# Recognition of tRNA pseudouridine synthase A by a nanobody

An aspartate on a helix, ringed by polar and charged side chains of a nanobody, was the most distinctive residue of this site on tRNA pseudouridine synthase A from Planctomycetia. No binding was measured: all structures and outcomes described here were computed predictions.

Target sequence: MSERTVQLVVSYDGTNYAGWQIQNDQPTIQESIETALLSITGEKIRVTGSGRTDSGVHAIGQVVSFRTESKLSADVLRRALNAELPADIVVRSSRNAASHFNAIDCAIKKRYRYLVQEGRVNDVFSRQYAWFVKKELDFDAMQAAAQHLIGEHDFASFEAAGSERVSTVRHVYDLEVLKSERHEFDKIAIEVEANGFLYNMVRIIVGTLVEVGKGKRPPEWVAEVLAAKDRTIGGMTAPAHGLYLLRVDYPESCWLD

Starting nanobody: QVQLQESGGGLVQAGDSLRLSCAASGRTFSDLRMGWFRQAPGKEREFVAASSDYNYYADSVKGRFTISRNNAKNTVYLQMNSLKPEDTAVYYCVARDKDESGYVGLPDGWDYWGQGTQVTVSS

This is the structural model for those sequences.
Amino acid sequence: MSERTVQLVVSYDGTNYAGWQIQNDQPTIQESIETALLSITGEKIRVTGSGRTDSGVHAIGQVVSFRTESKLSADVLRRALNAELPADIVVRSSRNAASHFNAIDCAIKKRYRYLVQEGRVNDVFSRQYAWFVKKELDFDAMQAAAQHLIGEHDFASFEAAGSERVSTVRHVYDLEVLKSERHEFDKIAIEVEANGFLYNMVRIIVGTLVEVGKGKRPPEWVAEVLAAKDRTIGGMTAPAHGLYLLRVDYPESCWLD
Amino acid sequence: QVQLQESGGGLVQAGDSLRLSCAASGRTFSDLRMGWFRQAPGKEREFVAASSDYNYYADSVKGRFTISRNNAKNTVYLQMNSLKPEDTAVYYCVARDKDESGYVGLPDGWDYWGQGTQVTVSS
Repeated sequence: MSERTVQLVVSYDGTNYAGWQIQNDQPTIQESIETALLSITGEKIRVTGSGRTDSGVHAIGQVVSFRTESKLSADVLRRALNAELPADIVVRSSRNAASHFNAIDCAIKKRYRYLVQEGRVNDVFSRQYAWFVKKELDFDAMQAAAQHLIGEHDFASFEAAGSERVSTVRHVYDLEVLKSERHEFDKIAIEVEANGFLYNMVRIIVGTLVEVGKGKRPPEWVAEVLAAKDRTIGGMTAPAHGLYLLRVDYPESCWLD
Repeated sequence: QVQLQESGGGLVQAGDSLRLSCAASGRTFSDLRMGWFRQAPGKEREFVAASSDYNYYADSVKGRFTISRNNAKNTVYLQMNSLKPEDTAVYYCVARDKDESGYVGLPDGWDYWGQGTQVTVSS
């Protein structure tokens, strides 16, 4: 018994994948990592990802944990994984973690980014990485609307059908609407940080804020959506390809320093 | 729709042992993370144990309580040994989807809660 726990931070372009979770006869991020680990260590390792990302959703900082008896250092594992993995998946960092560390069970908060490209003309180079909304969006209205969602609330209006969760109460610590002025095509980044997220919650928040940005609803409408506790009242679920898992945070006790 | 039914609570003397059981239904049991919280009178709900690839325990029960599960019976157990009066509380079975992130040590990390079973430890 010389098992240890390894933590990885992984980035991926989700475009060509059917999400994180292994599925029959579909390419997935989880299976790609597990296959690479088998090749490197000779072990059949099941990895844990901090959050399921749906088909087409990207990650900058997905956190992965697994246990291994391999003698390879965490850094050697990172380099070997990057040599084995497809070009659209990269291990950004690796470390040995406490024996109790688990990427799902120890996570205390997560942050997502959603990219919207506004304006009259689609940026073809961002078609897989931002949601094109054919309209100039009212940034100040979207920022005002976003304020209603910060705090601890019942987010039932922002949960997709098919969830069997009992509690829809979540604590949103931060929700920012950020404007980019560095590109020929205007982009808006919506970043949300919370203790946890309901199914499709970020994408529904974005779709709802975009209705405000289009001028179809006033900023105060978002407060009404929140209070209604009815998914049908808010905006559409924004497309998957605009969404990025940015990072996941953990208690200091997870680290061996 | 997950339904959790606790059993095995009762009145015992300090130093005794007791085993709590929690039967889960409504979803495939292997898709659930299971755990236990407790609430003493006038106190907040407190983490006790969680069953995962690593079994987590609160410091106050470590070495005395053991969590286990029987997937064939869709049941999680809490074996409580060397019980103390301080262990007197309502014990809640908790569950969540095994793939949903949430800190196991806090109540907001758990979506499904049982009705609770009373454990009273007299000295």

Residues are numbered sequentially along each chain, without an antibody numbering scheme. At the start, that aspartate, target Asp105, met all three of the binder's CDR loops. CDR3 also reached a nonpolar patch around target Ile108 and the target's Arg52, Arg165 and Arg170. Each variant was made from the best design so far, called the reference, and compared with it.

## 1. D99G+Y103R

In CDR3, Asp99 had formed a salt bridge with target Arg52. Binder Tyr103 had rested on target Cys106, Ile108 and Pro251, pairing its backbone with Ala107. Set against the reference, the variant was predicted to be a far weaker binder and was dropped. No reliable pose emerged. Losing a charge pair or bringing a charge to a nonpolar patch could each have been responsible.

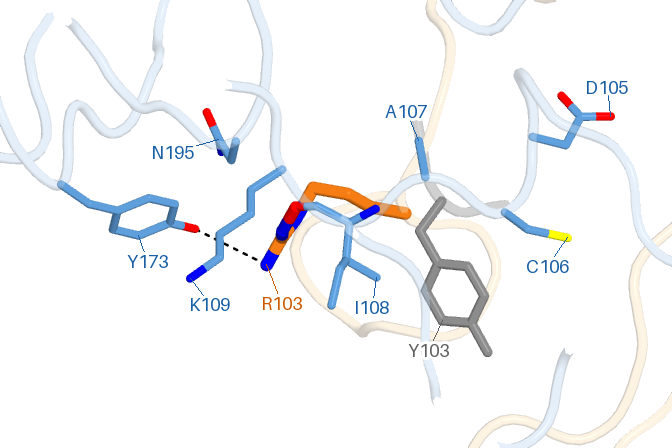
Y103R near target Cys106, Ala107 and Ile108, with the old side chain gray, the new one orange and target residues blue. Here and below, any dashes link polar atoms that lie close in one sampled model; the text follows the consensus of the predictions, so the two can differ.

## 2. Y103P+Y112V

Two CDR3 tyrosines were replaced: Tyr103 on the nonpolar patch, and Tyr112, which had lain against target Arg165 and Val166 and hydrogen-bonded to the backbone of Glu164 and Arg165. Predicted binding improved, and this became the reference. Pro103 touched only target Ile108, and Val112 only Val166. Binder Asp97 gained contacts with target Arg165 and Val166, perhaps outweighing polar contacts lost elsewhere, although neither replacement could be credited alone.

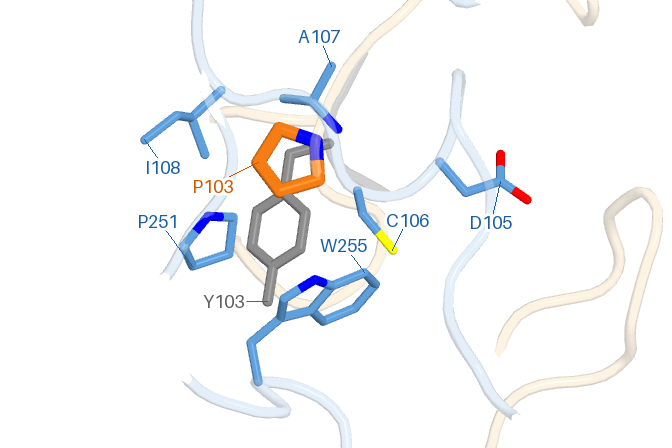
Y103P beside target Cys106, Ile108 and Pro251.

## 3. S52G+G105L

Ser52 in CDR2 had hydrogen-bonded to target Asp105, while Gly105 in CDR3 had no lasting partner. Computed affinity was essentially maintained, and the reference stood. The serine's bond vanished, Leu105 grazed target His100, and binder Asp99 gained a hydrogen bond to target Tyr199. Small losses and gains may have cancelled.

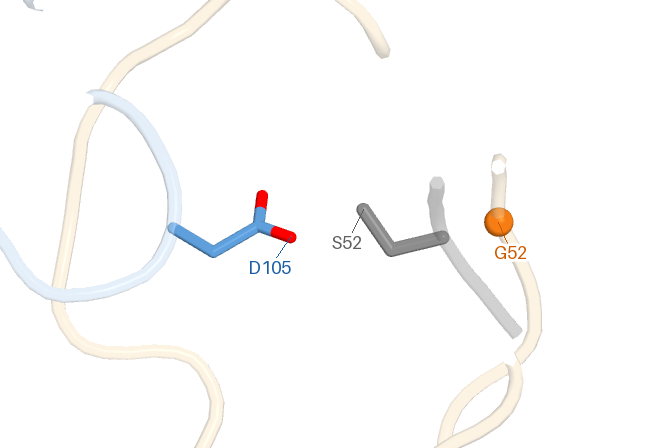
S52G beside target Asp105.

## 4. G109A+V112Y

In CDR3, Gly109 had made no persistent contact, and Val112 had leaned on target Val166. The variant was modelled as a much weaker binder, without a dependable pose, and was discarded. Tyrosine had fitted at position 112 in the starting design, so alanine may have hindered a loop shape that needed glycine, but the two effects were not separated.

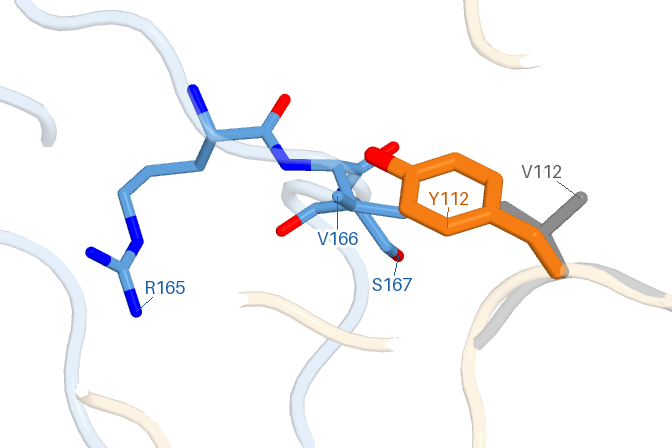
V112Y laid onto the earlier design's pose, near target Arg165, Val166 and Ser167.

## 5. D97Q

Asp97 in CDR3 had sat against target Arg165 and Val166, making a salt bridge to the first and a hydrogen bond to the backbone of the second. Predicted binding deteriorated, so aspartate stayed. Gln97 preserved the packing and hydrogen bond but lost the salt bridge, suggesting that the charge itself mattered.

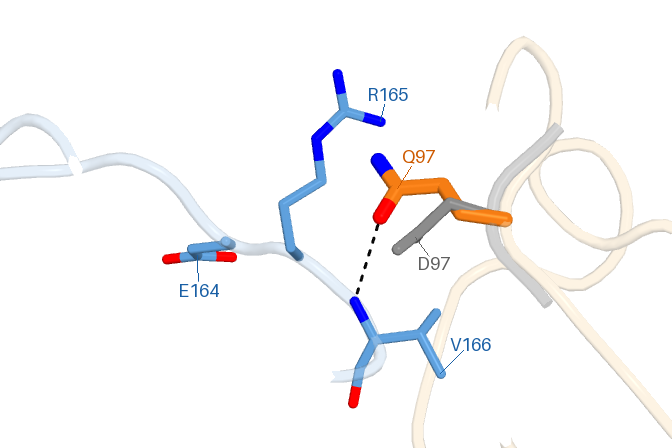
D97Q beside target Glu164, Arg165 and Val166.

## 6. Y56W+V104H

Tyr56 in CDR2 had touched target His100 and hydrogen-bonded to Asp105. Val104 in CDR3 had packed against that aspartate and paired with its backbone. Computed affinity fell sharply, and the pair was rejected. Trp56 spread onto target Asn102, His104 made only glancing contacts, and binder Gly102 lost its backbone bond to target Ile104. Two larger side chains together may have crowded the helix.

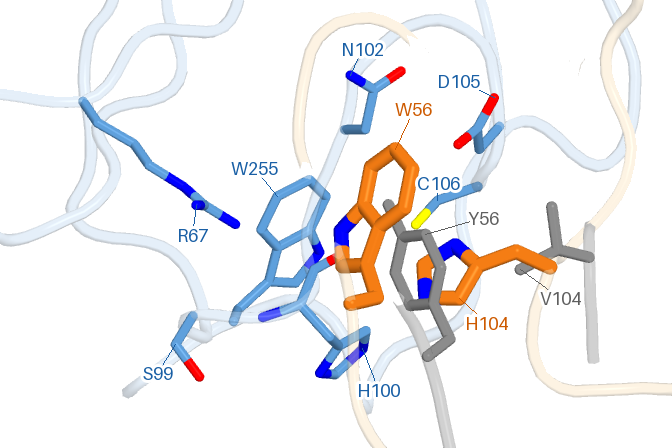
Y56W+V104H around target His100, Asn102 and Asp105.

## 7. N55D

Asn55 in CDR2 had no regular contact with the target. The variant was predicted to be an equivalent binder, and the reference was retained. Asp55 found no partner either, which probably explained why its charge made little difference.

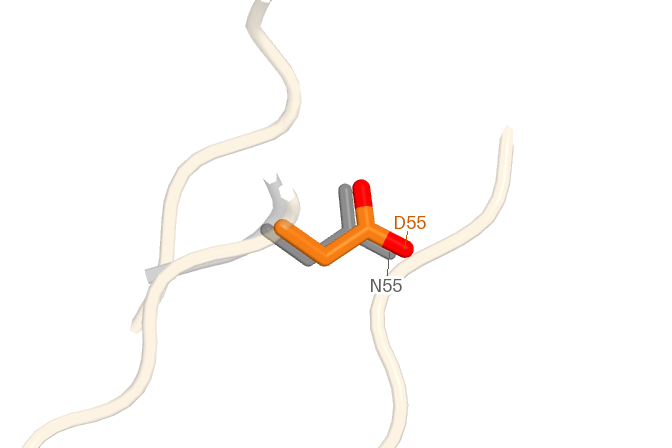
N55D, with no target residue close enough to be drawn.

## 8. D53H+V104H

Asp53 in CDR2 had only brushed target Thr48, Asn102 and Asp105, while binder Val104 had held the Asp105 backbone. Predicted binding improved over the reference, and both replacements were carried forward. His53 settled against target Asn102, Ile104 and Asp105, hydrogen-bonding to the aspartate, whose backbone also bonded to binder His104. Binder Arg96 traded its salt bridge with Asp105 for a bond to the backbone of target Asn195. Exchanging a carboxylate near Asp105 for a hydrogen-bond donor plausibly helped, though this variant did not separate the histidines.

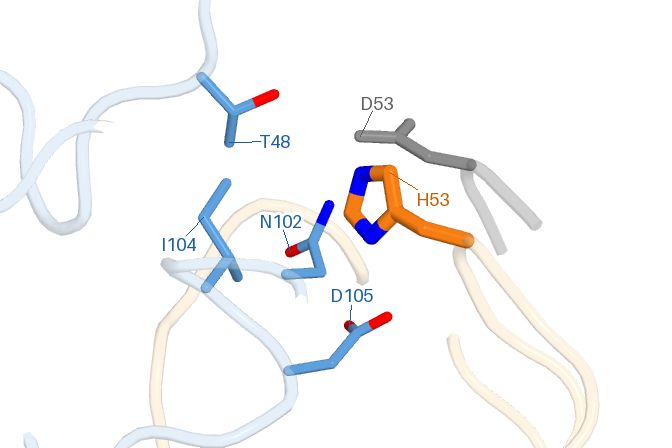
D53H among target Thr48, Asn102, Ile104 and Asp105.

## 9. R27D+R96Y

Arg27 in CDR1 had touched target Val166 and bonded to the Glu164 backbone, while Arg96 in CDR3 had bonded to the backbone of target Asn195. Modelled affinity worsened greatly, and both arginines were kept. With no trustworthy pose, the cause remained uncertain. Repulsion between Asp27 and target Glu164 was one possibility, and a poorly fitting Tyr96 another.

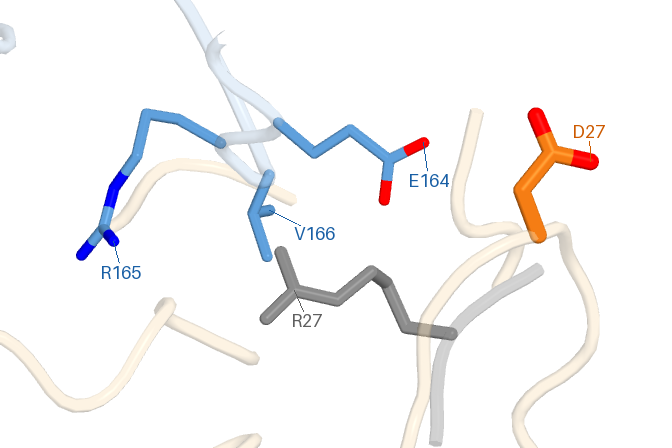
R27D laid onto the earlier design's pose, near target Glu164, Arg165 and Val166.

## 10. N55D+H104V

Binder Asn55 still had no partner, and binder His104 had hydrogen-bonded to the backbone of target Asp105. Set against the reference, the variant was a weaker predicted binder and was not adopted. Val104 paired with the same backbone, but binder Pro103 lost target Ile108, and binder Arg96 switched from target Asn195 back to Asp105. Since N55D alone had been neutral, histidine appeared preferable at 104, perhaps through its effect on the lie of CDR3.

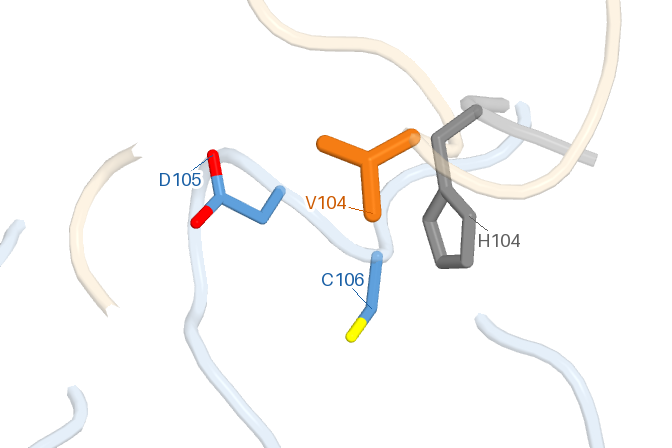
H104V beside target Asp105 and Cys106.

## 11. H53D+E100D

Binder His53 had engaged target Asn102, Ile104 and Asp105, and Glu100 in CDR3 had formed salt bridges with target Arg165 and Arg170. Predicted binding deteriorated steeply, leaving the reference unchanged. Asp100 kept those bridges, whereas Asp53 bonded only to target Thr48, and binder Tyr54 and Tyr56 lost contacts with target His100. This suggested a loosened CDR2, although the shorter acid at 100 may also have contributed.

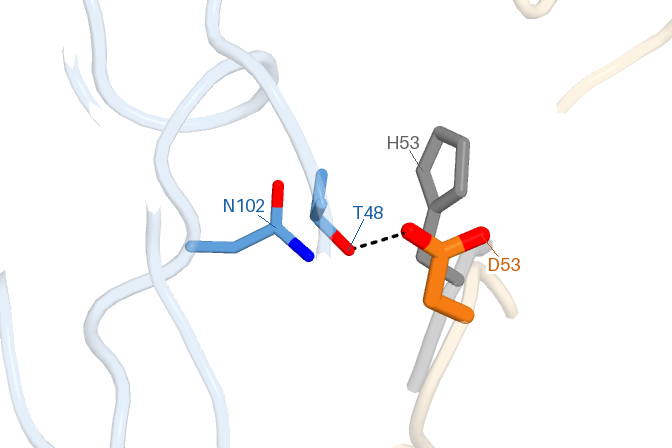
H53D near target Thr48 and Asn102, with the old binder laid onto the new pose.

## 12. P103Y

Pro103 in CDR3 had touched only target Ile108. Computed affinity improved, and the variant became the reference. The restored tyrosine covered target Cys106, Ile108 and Pro251 and again paired its backbone with Ala107. A broad ring and a backbone NH, both absent from proline, probably explained the gain. In hindsight, variant 2 may have advanced despite its proline.

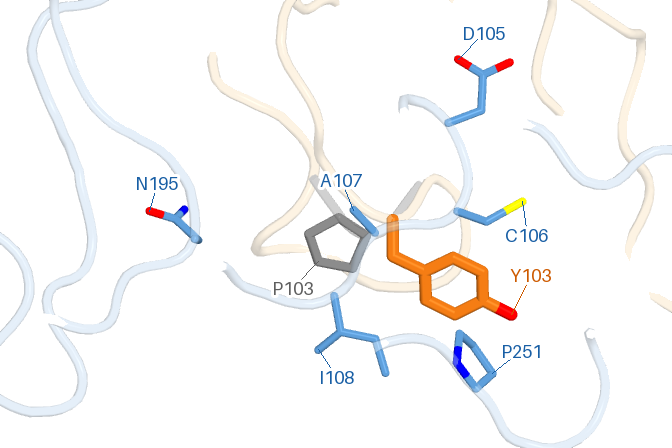
P103Y beside target Cys106, Ala107, Ile108 and Pro251.

## 13. R96H

Binder Arg96 had bonded to the backbone of target Asn195 while lying near the like charge of target Arg170. The variant was predicted to be a far weaker binder and was set aside. His96 merely skimmed target Val166. Arginine's reach was apparently worth more than any relief from repulsion.

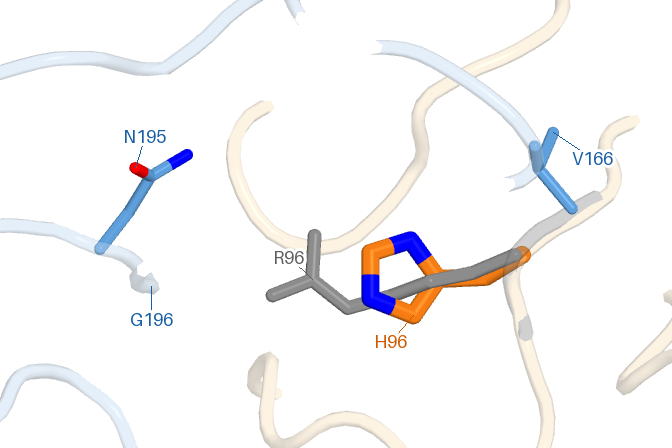
R96H near target Val166, Asn195 and Gly196.

## 14. D99W+D108E

In CDR3, Asp99 had paired with target Arg52 and Arg165. Binder Asp108, though close to target Glu152, had hydrogen-bonded to His171, Tyr173 and Asn195. Predicted binding declined, and both aspartates remained. Trp99 lay against Arg52 without a salt bridge, and Glu108 scarcely reached Asn195. Lost charge pairing, an acid too long for its polar niche, or both could have accounted for the decline.

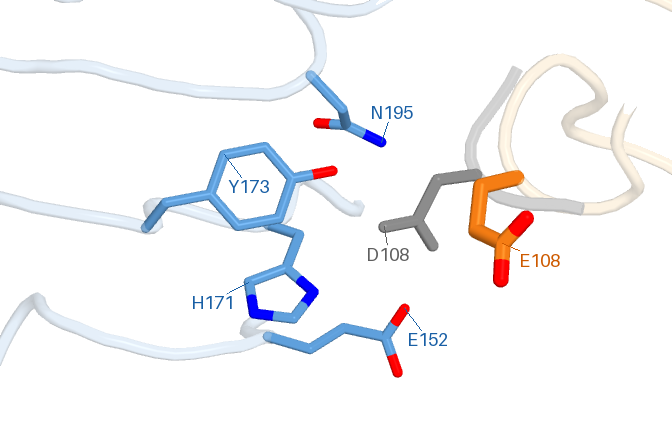
D108E among target Glu152, His171, Tyr173 and Asn195.

## 15. S52G+H53D

Ser52 and His53 in CDR2 had both hydrogen-bonded to target Asp105. Expected affinity dropped heavily, and the reference stood. Gly52 made no stable contact, Asp53 hardly met the target, and binder Tyr56 also lost its bond to Asp105. Because S52G had been tolerated in variant 3, an acid facing an acid was the likelier cause, consistent with variant 11.

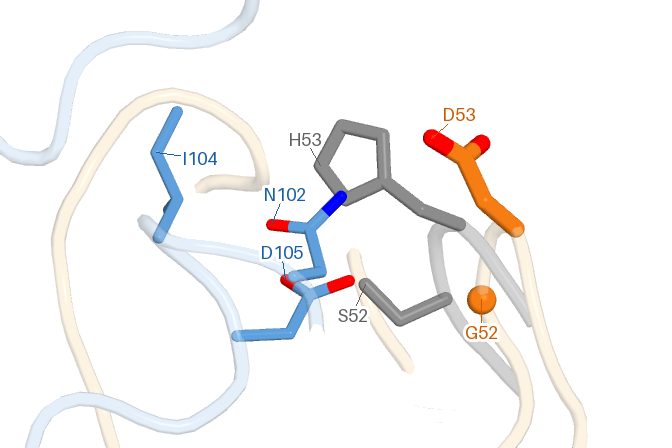
S52G+H53D near target Asn102, Ile104 and Asp105.

## 16. Y103R+H104Y

Binder Tyr103 had covered the nonpolar patch, and it and His104 had paired with the backbones of target Ala107 and Asp105, respectively. The variant was computed to be a much weaker binder and was rejected. Arg103 touched only target Ile108, and Tyr104 rested on Asp105. Neither kept its backbone pairing, suggesting that this stretch of CDR3 no longer sat closely against the target.

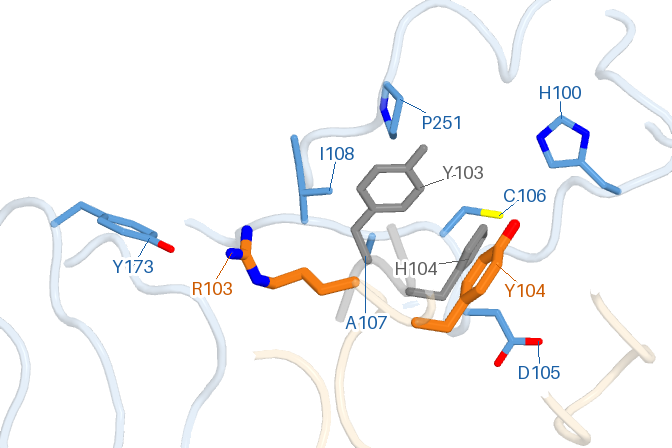
Y103R+H104Y along target Asp105, Cys106, Ala107 and Ile108.

## 17. R27Q+Y103L

Binder Arg27 had lain against target Val166, and binder Tyr103 against the nonpolar patch. Predicted binding deteriorated greatly, and neither replacement was kept. Gln27 made only faint contacts. Leu103 still touched target Cys106, Ile108 and Pro251 but lacked the backbone bond to Ala107. Nonpolar contact alone may have been insufficient, although the loss could not be divided between the replacements.

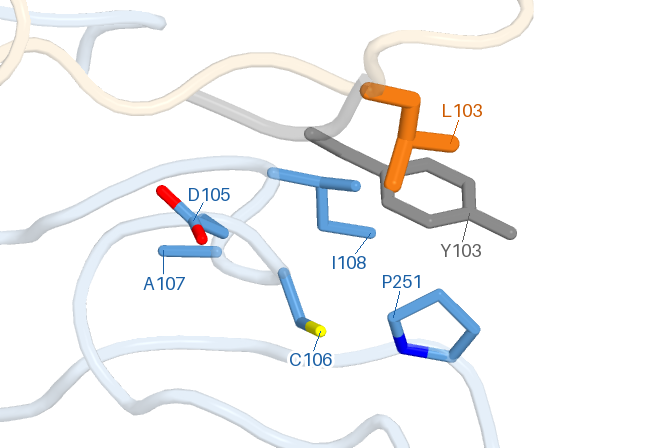
Y103L beside target Cys106, Ala107, Ile108 and Pro251.

## The final design and what the target favored

The best design was variant 12, which differed from the start by D53H+V104H+Y112V and was predicted to bind far better.

Final nanobody: QVQLQESGGGLVQAGDSLRLSCAASGRTFSDLRMGWFRQAPGKEREFVAASSHYNYYADSVKGRFTISRNNAKNTVYLQMNSLKPEDTAVYYCVARDKDESGYHGLPDGWDVWGQGTQVTVSS

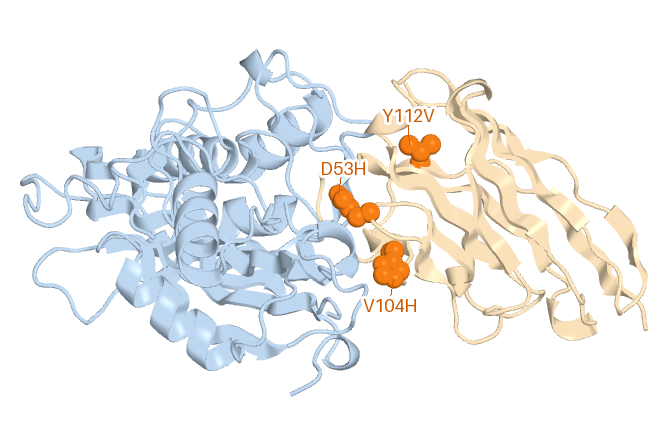
The final complex, with the target pale blue, the binder pale orange and side chains that differ from the start as orange spheres.

The predictions favored surrounding target Asp105 with hydrogen-bond donors, supplied by binder Arg33, Ser52, His53 and Tyr56, of which the serine appeared dispensable in one setting. They also favored a CDR3 whose residues 102 to 104 paired with the target backbone, with tyrosine at 103 over the nonpolar patch and histidine at 104.

Toward the target's arginines, the preferred design presented acids at 97, 99 and 100, with the clearest evidence for Asp97. It kept the long Arg96 for the backbone of target Asn195, the short Asp108 for target His171 and Tyr173, and the compact Val112 against target Val166.

The predictions argued against neutralizing binder position 97 or shortening Arg96 to histidine. Less directly, since these came in paired replacements, they disfavored an acid at 53, arginine or leucine at 103, tryptophan at 56, and the loss of Arg27 or Asp99.